# A minibinder on the strands and loops of GDP-mannose pyrophosphatase

The surface to be covered, on GDP-mannose pyrophosphatase from Cytophagales, is a stretch of β-strands and adjoining loops that mixes hydrophobic, polar and charged side chains. A 65-residue minibinder meets it mainly through its second and third helices. Nothing here is measured in a laboratory: the structures are predicted, and each effect is judged from the computed interface.

Target sequence: MHPMNIKGEEILHKGFYTFKKLLVDYKGETLEREQIDIGRVAAALVYNTQRNTYLLVKQYRFGAGQPLQEIVAGMVDNRQNDPQQTIRKEVEEETGYRVDRLEQLMDFYPSPGASTEKVYLYYAEVSQKTAEGVGLIRSMKR

Starting binder: EKPLSEMTDEELEEALEEAIKGLPEEEQEDIREVAEENKGQGSRGFIIFAIAMIAVLRKEAERNQ

Co-folded model of the target and the binder:
Amino acid sequence: MHPMNIKGEEILHKGFYTFKKLLVDYKGETLEREQIDIGRVAAALVYNTQRNTYLLVKQYRFGAGQPLQEIVAGMVDNRQNDPQQTIRKEVEEETGYRVDRLEQLMDFYPSPGASTEKVYLYYAEVSQKTAEGVGLIRSMKR
Amino acid sequence: EKPLSEMTDEELEEALEEAIKGLPEEEQEDIREVAEENKGQGSRGFIIFAIAMIAVLRKEAERNQ
Repeated sequence: MHPMNIKGEEILHKGFYTFKKLLVDYKGETLEREQIDIGRVAAALVYNTQRNTYLLVKQYRFGAGQPLQEIVAGMVDNRQNDPQQTIRKEVEEETGYRVDRLEQLMDFYPSPGASTEKVYLYYAEVSQKTAEGVGLIRSMKR
Repeated sequence: EKPLSEMTDEELEEALEEAIKGLPEEEQEDIREVAEENKGQGSRGFIIFAIAMIAVLRKEAERNQ
């Protein structure tokens, strides 16, 4: 990779996400690069060990203009900086199951060309429902 | 082998097909349906689901060797 010098940034819009323009110095010229500042996400593939099913959340996504079936995910609070605690909470809130076992699989950037989003990916096992979850859950047989 | 986080969408799709090959056909169809729904409407969802499923299935295969 050829390194570039980031000289600064300009906030173009600050809402739930921050849309910004990076000012990059390259060969004596200032280039501009647009970027969506999203942050860190914890996500989990949830497996119900009693029913032998994976649990997915069906959620309307404006970017797709329709509902999508996705693994459980939640934003990591920058103050806590604890992806593991985040995903335990998100799984319980969405599915109503308490997490029996949690294992980090990896972390990665799903769209590094346009966003700062980093995903901490987990595998989670659940078995006994302790509450009514708030998510629309699809069970996918293993 | 290439780390999953460095694979293209096409490489992930191929790896997912290989990983599910030993499952019952009904389960393969369910996985393909979720993957296709996410791929067609947003590559982020497909990438995350594919990586998660491949990682879990690879760990299962290693344990059964």

Each trial alters the working design, meaning the best binder so far.

## Helix 2 and the target's Q69

What happens with V34F+N38K? On binder helix 2, V34 rests against target L56, and N38 hydrogen-bonds to the backbone of target Q69.

The modelled interface deteriorates sharply. K38 keeps the hydrogen bond and F34 reaches target L56, Q69 and M140, but binder D30 loses target R138 and M140, and binder E27 loses target K141. The bulky ring may displace the earlier part of the helix, though the lysine could also contribute.

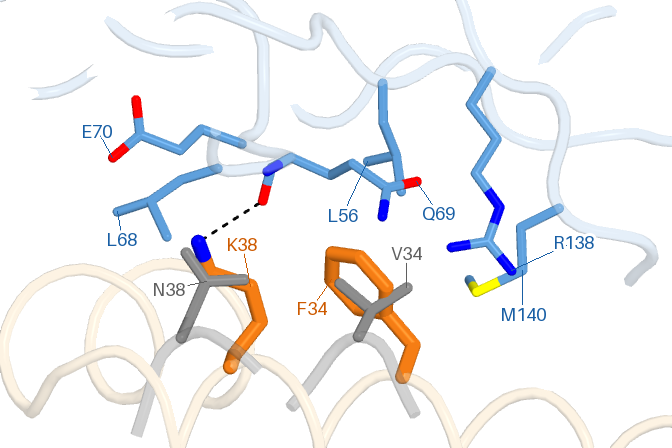
V34F+N38K near target L56, Q69, R138 and M140, with old side chains gray, new ones orange and target residues blue. Dashes in these pictures mark polar contacts in a single prediction; the description keeps to bonds found in a majority of the models.

How about N38Q+E60P? This lengthens the amide facing target Q69 and replaces a helix 3 glutamate that forms a salt bridge with target R142.

The pair is predicted to be neutral and is not kept. Q38 preserves the backbone hydrogen bond, while P60 makes no lasting contact. The salt bridge seems dispensable here, and proline may be tolerable so near the chain's end.

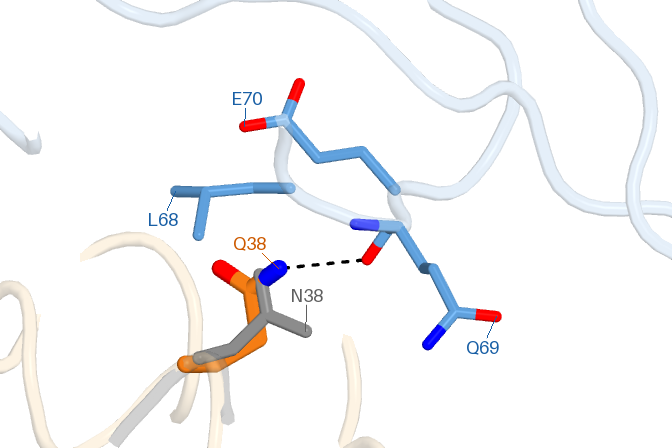
N38Q beside target L68, Q69 and E70.

What follows from D30I+N38S? Binder D30 pairs with target R138 and touches target M140, while N38 again supplies the bond to target Q69.

This variant comes out far behind in the prediction. I30 only grazes target R142, and S38 finds no steady partner. Binder E33 also loses its bridge to target R138, and binder E27 leaves target K141 and R142. Helix 2 probably gives up too many polar attachments at once.

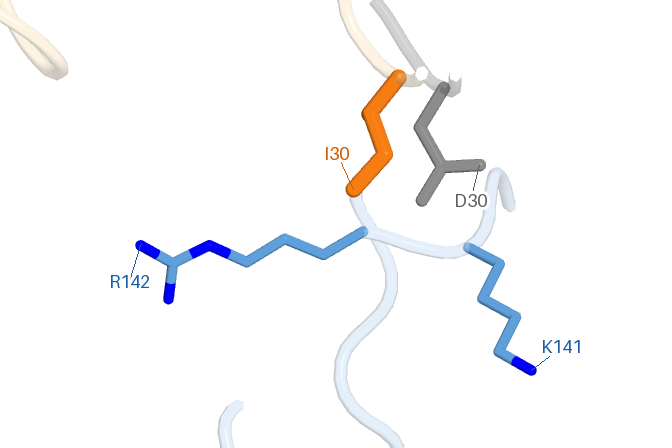
D30I near target K141 and R142, with the old binder laid onto the new pose.

## Helix 3, the hydrophobic strands and their borders

Can neighbours on helix 3 trade bulk, as in I51V+A52L? I51 lies against target M106, F108 and L121, and A52 against target L45 and L121.

The trade is predicted to be strongly deleterious, and the binder can no longer be placed reliably. With no trustworthy contacts to read, one guess is that leucine overfills the space alanine occupies.

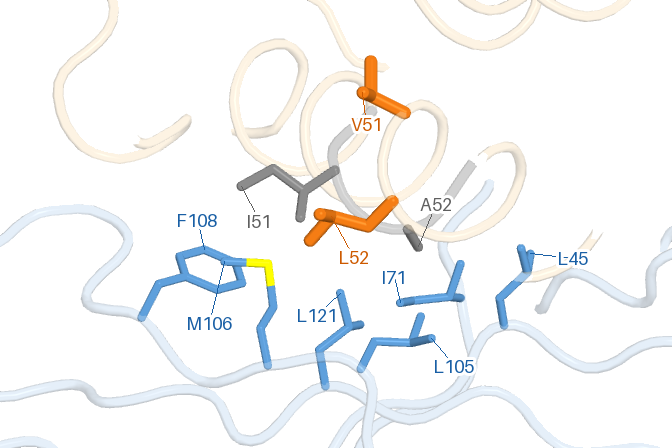
I51V+A52L laid onto the working design's pose, among target L45, M106, F108 and L121.

What would you expect of E27R+R44L? Binder E27 touches target K141 and R142, while R44 leans on target P110 and E117 and forms a salt bridge with the latter.

The modelled interface deteriorates greatly. R27 hydrogen-bonds to the backbone of target K141 and R142, but L44 retains only target P110, and binder I48 loses target F108. Binder R63 also approaches the like-charged target R142. Both the missing bridge and the crowding of positive charges are plausible costs.

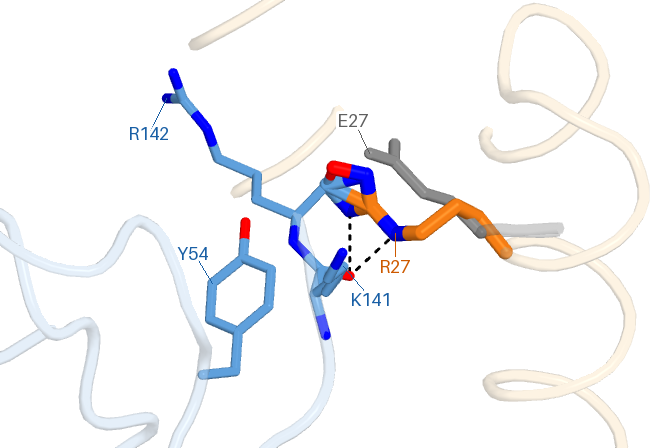
E27R with target Y54, K141 and R142.

Where does E37K+A52M lead? E37 hydrogen-bonds to target Q69, and the methyl group of A52 faces target L45 and L121.

It comes out far behind, with no dependable pose in the prediction. Methionine is flexible but may still be too large, although the charge reversal cannot be ruled out as the cause.

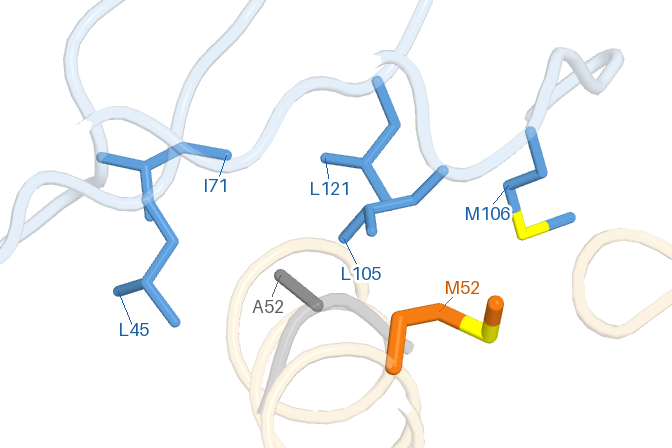
A52M among target L45, I71, L105 and L121.

What do two aromatic rings do, in I48W+M53F? Binder I48 contacts target I71 and F108, and M53 contacts target L45 and Y54.

They are predicted to be deleterious. W48 adds target V41, A43, P110, E117 and V119, and F53 adds target M140, yet binder R44 stops packing against target P110 and E117. Tryptophan may be competing with that arginine for room. Touching more of the target need not mean fitting it better.

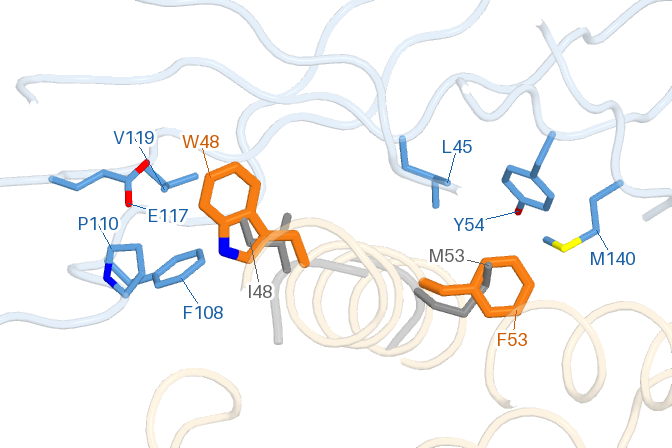
I48W+M53F with target L45, Y54, F108, P110, E117 and M140.

How does Q41E+A52L fare? Binder Q41, which rests on target L68, acquires a charge, and leucine again replaces the alanine over target L45 and L121.

The modelled interface deteriorates severely, leaving the binder's position uncertain. Leucine has now done badly with two different partners, which strengthens the suspicion of crowding without clearing Q41E.

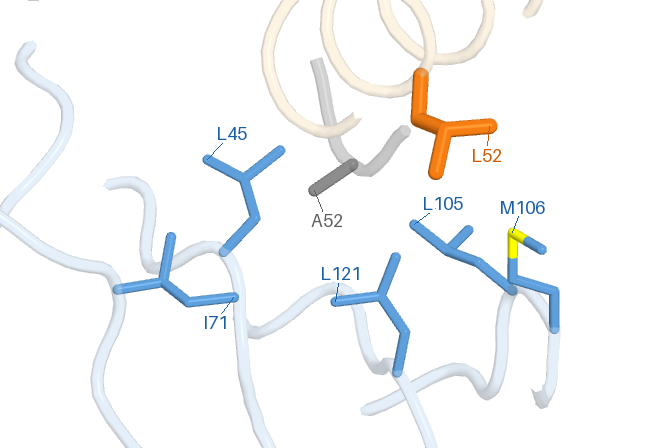
A52L surrounded by target L45, I71, M106 and L121.

And what of I48Q+V56Y? I48 covers target I71 and F108, while binder V56 sits against target L45 and Y123.

The variant falls far behind in the prediction, and no convincing arrangement emerges. Burying an amide among hydrophobic groups could be costly, as could forcing tyrosine into a valine's space.

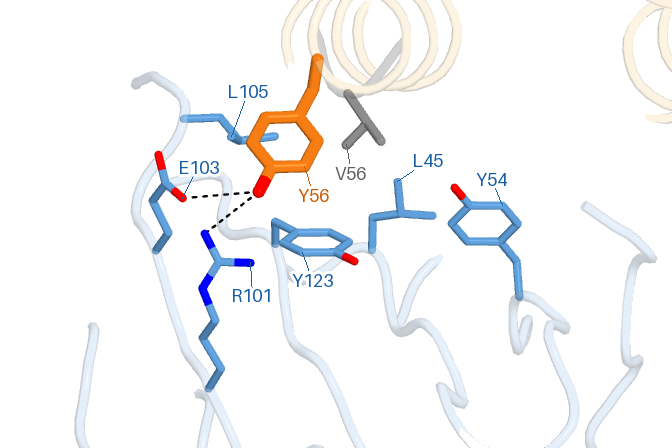
V56Y near target L45, Y54, L105 and Y123.

What about the modest steps of N38D+A52V? The amide bonded to target Q69 becomes an acid, and the alanine facing target L45 and L121 gains two methyl groups.

These are predicted to be highly deleterious, again without a reliable pose. Every enlargement of binder position 52 has ended this way, suggesting a very tight fit, though none is tested alone.

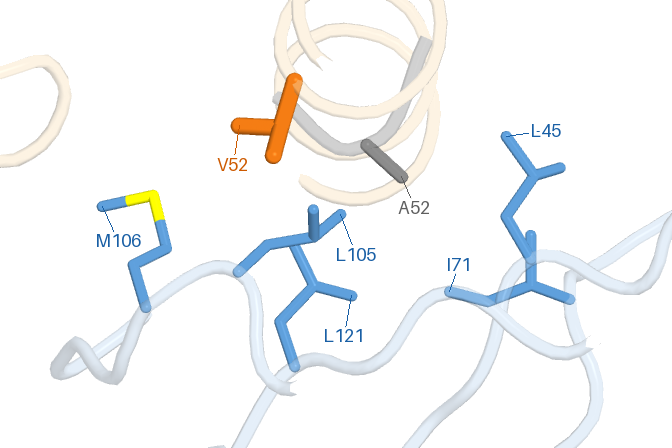
A52V laid onto the working design's pose, near target L45, L105 and L121.

What is the effect of F49E+E60H? Binder F49 lies against target M140, and E60 pairs with target R142.

The modelled interface deteriorates so much that its contacts cannot be trusted. Since losing the E60 bridge is tolerated in an earlier trial, suspicion falls mainly on putting a charge in place of the hydrophobic F49.

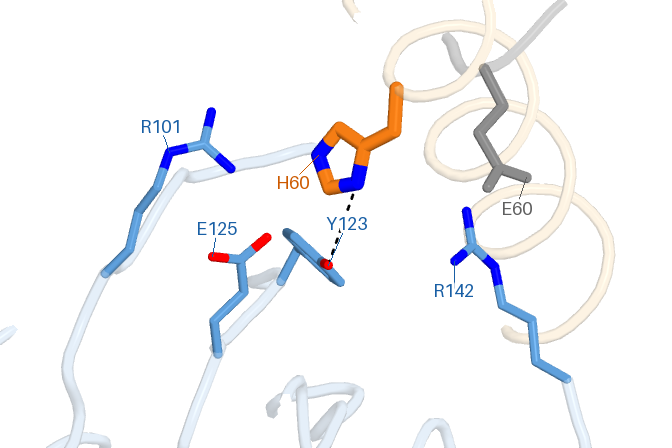
E60H with target R101, Y123, E125 and R142.

## Around the target's R138, Q69 and F108

Which way does E33K+N38F go? It reverses the charge that pairs with target R138 and removes the amide that bonds to the backbone of target Q69.

The modelled interface improves, and both changes enter the working design. F38 spreads over target L56, Q69 and E70. K33 sits near the like-charged target R138, and binder D30 loses its bridge there, but binder E37 now pairs with that arginine and binder Q41 takes over the backbone bond. The ring's packing, with neighbours assuming the polar roles, probably explains the gain, though neither change is isolated.

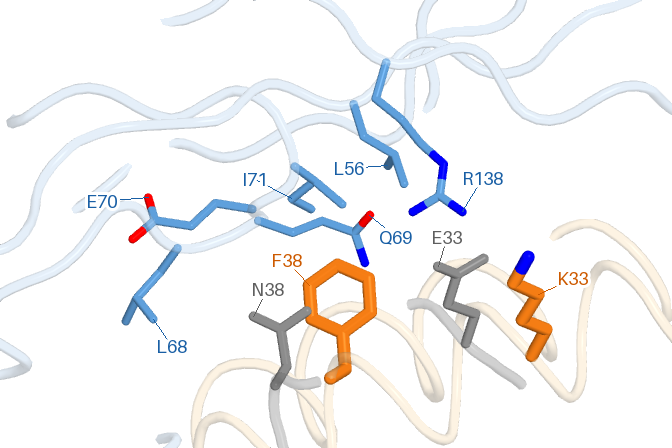
E33K+N38F with target L56, Q69, E70 and R138.

On this new background, what does R44L+I48V do? R44 bridges to target E117 and touches target P110, and I48 meets target I71, F108 and P110.

It comes out far behind in the prediction. L44 cannot form the bridge, and V48 no longer reaches target P110. Binder L4 also loses target M106, while binder S5 and I51 lose target F108. Shortening both side chains seems to loosen this whole side of the interface.

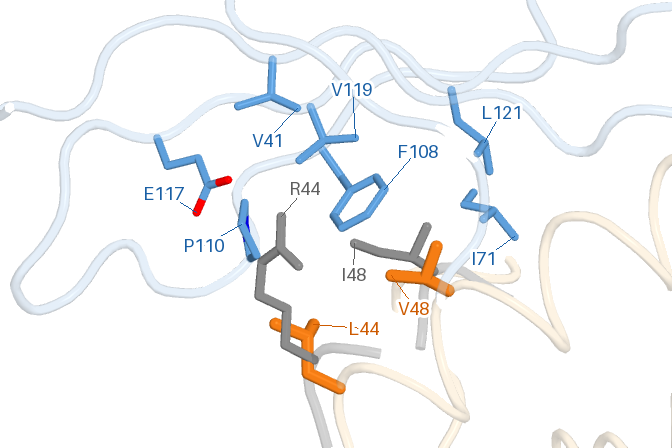
R44L+I48V beside target I71, F108, P110 and E117.

How does added bulk play out in V34L+A55Y? Binder V34 now touches target M140, and A55 touches target L105.

The prediction is essentially level, so the working design stays. L34 adds target L56, Y55 still meets only target L105, and binder F49 loses target M140. These positions apparently have room to spare, but filling it brings no net benefit.

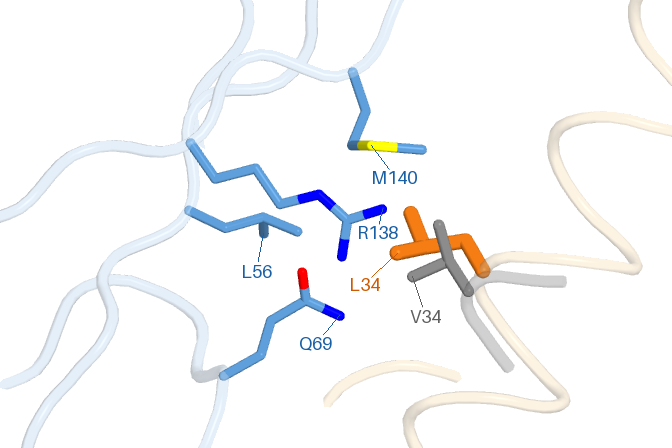
V34L near target L56, Q69, R138 and M140.

What comes of S5W+F49V? S5, in a binder loop, contacts target F108, and F49 contacts target M140.

The pair is predicted to be strongly deleterious, and the binder's placement becomes unclear. Tryptophan may crowd the loop, or valine may leave a gap where phenylalanine supports the helices. The trial cannot separate these possibilities.

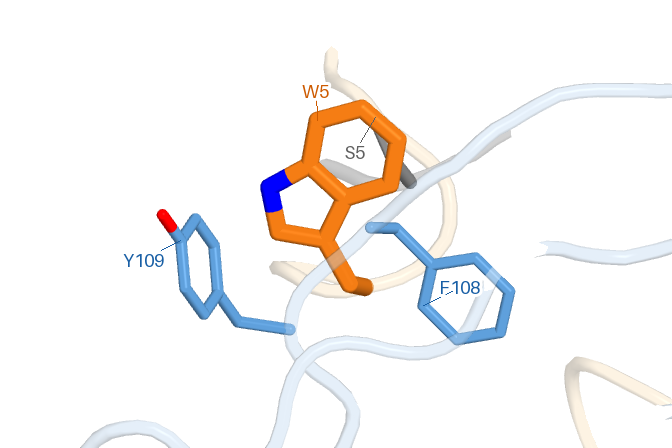
S5W laid onto the working design's pose, beside target F108 and Y109.

## The target's L68 and its C-terminal stretch

What would Q41F+L57W do? Binder Q41 rests on target L68 and Q69 and bonds to the latter's backbone, whereas binder L57 only brushes target R142.

The variant lands far behind, with no well-defined complex predicted. Phenylalanine cannot supply glutamine's hydrogen bond, which may matter, and either ring could also be too bulky.

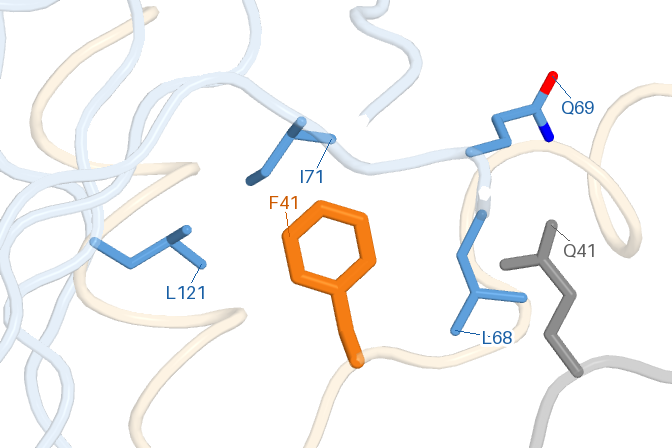
Q41F laid onto the working design's pose, with target L68, Q69 and I71.

And if the changes are L23I+Q41M? The binder's loop residue L23 touches target R142, and Q41 holds target L68 and Q69 as before.

The modelled interface deteriorates markedly. I23 has no stable contact, and M41 keeps only target L68. Methionine is about glutamine's size, so the result hints that the amide itself matters, although the lost loop contact may share the blame.

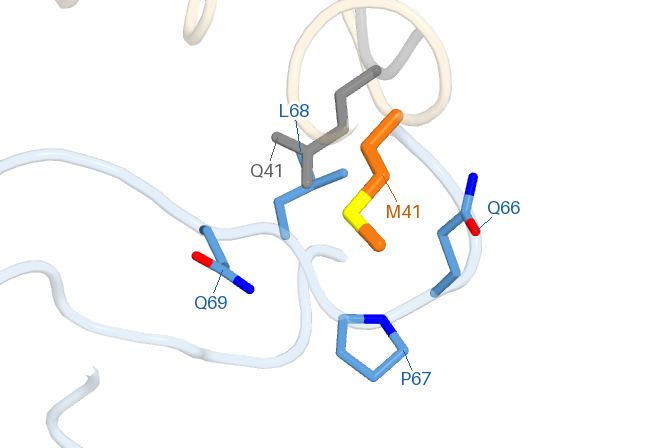
Q41M alongside target Q66, P67, L68 and Q69.

What do you expect from D30E+I47S? Binder D30 now only skims target M140 and K141, while I47 lies against target F108.

The pair is predicted to be beneficial, and both changes are carried forward. E30 settles against target M140, S47 makes only glancing contact with target F108 and P110, and binder V56 regains target L45. Glutamate's extra reach may help, or the smaller serine may let helix 3 seat better. The contacts do not settle which.

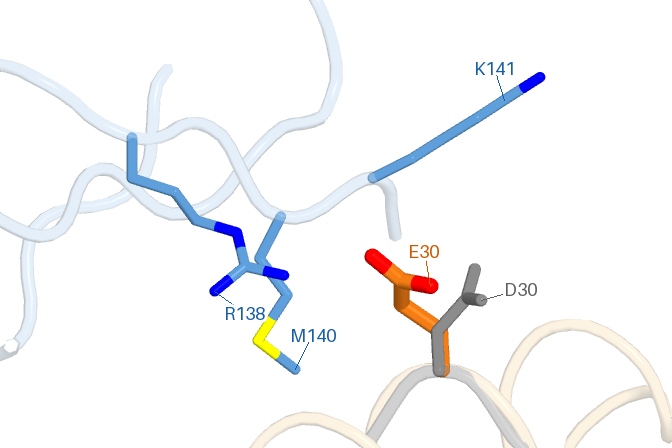
D30E near target R138, M140 and K141.

How does E37Y+M53I compare? E37 hydrogen-bonds to target Q69 and pairs with target R138, and M53 spans target L45, Y54 and M140.

It comes out far behind in the prediction. Y37 bonds to the backbone of target Q69, but binder Q41 loses that bond, and the bridge to target R138 disappears. I53 falls short of target M140, while target R142 loses its packing with binder L23 and its bridge with binder E27. The loss of both charge and reach probably loosens the hold on the target's C-terminal stretch.

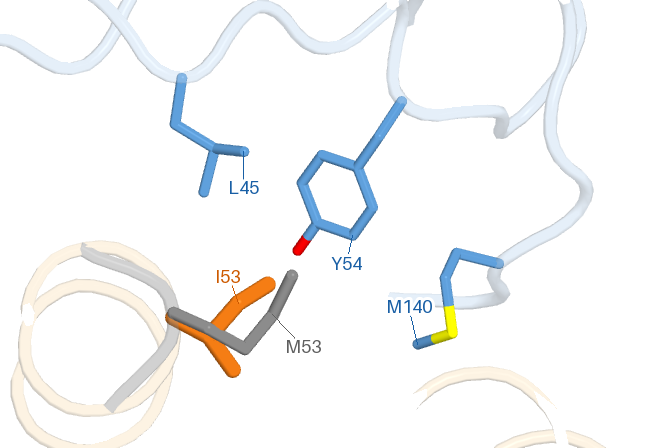
M53I with target L45, Y54 and M140.

## The interface as a whole

The best design carries D30E+E33K+N38F+I47S. It comes out far ahead of the start in the prediction, with a confidently modelled interface.

Final binder: EKPLSEMTDEELEEALEEAIKGLPEEEQEEIRKVAEEFKGQGSRGFSIFAIAMIAVLRKEAERNQ

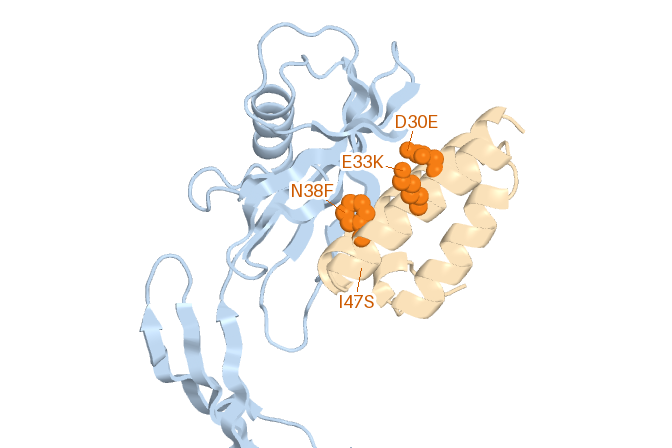
The final complex, with the target pale blue, the binder pale orange and side chains that differ from the start as orange spheres.

So what does this target want? Because every trial pairs two changes, preferences at single positions remain inferences. On binder helix 3, the predictions favor a closely fitted hydrophobic face: isoleucines at 48 and 51 over target F108, a small alanine at 52 and a compact valine at 56 against target L45, and F49 and M53 reaching target M140. Binder R44 and K59 flank this face, pairing with target E117 and E103, though K59 is never varied.

On helix 2, they favor an aromatic ring at 38 over target L56, Q69 and E70, glutamine at 41 for the backbone of target Q69, and glutamates at 27, 30 and 37 along the target's basic stretch from R138 to R142. Binder positions 33, 47, 55 and 60 look more forgiving.

The predictions argue against enlarging binder A52, putting polar or charged groups at 48 or 49, replacing R44 or Q41 with hydrophobic residues, and leaving target R138 without an acidic partner.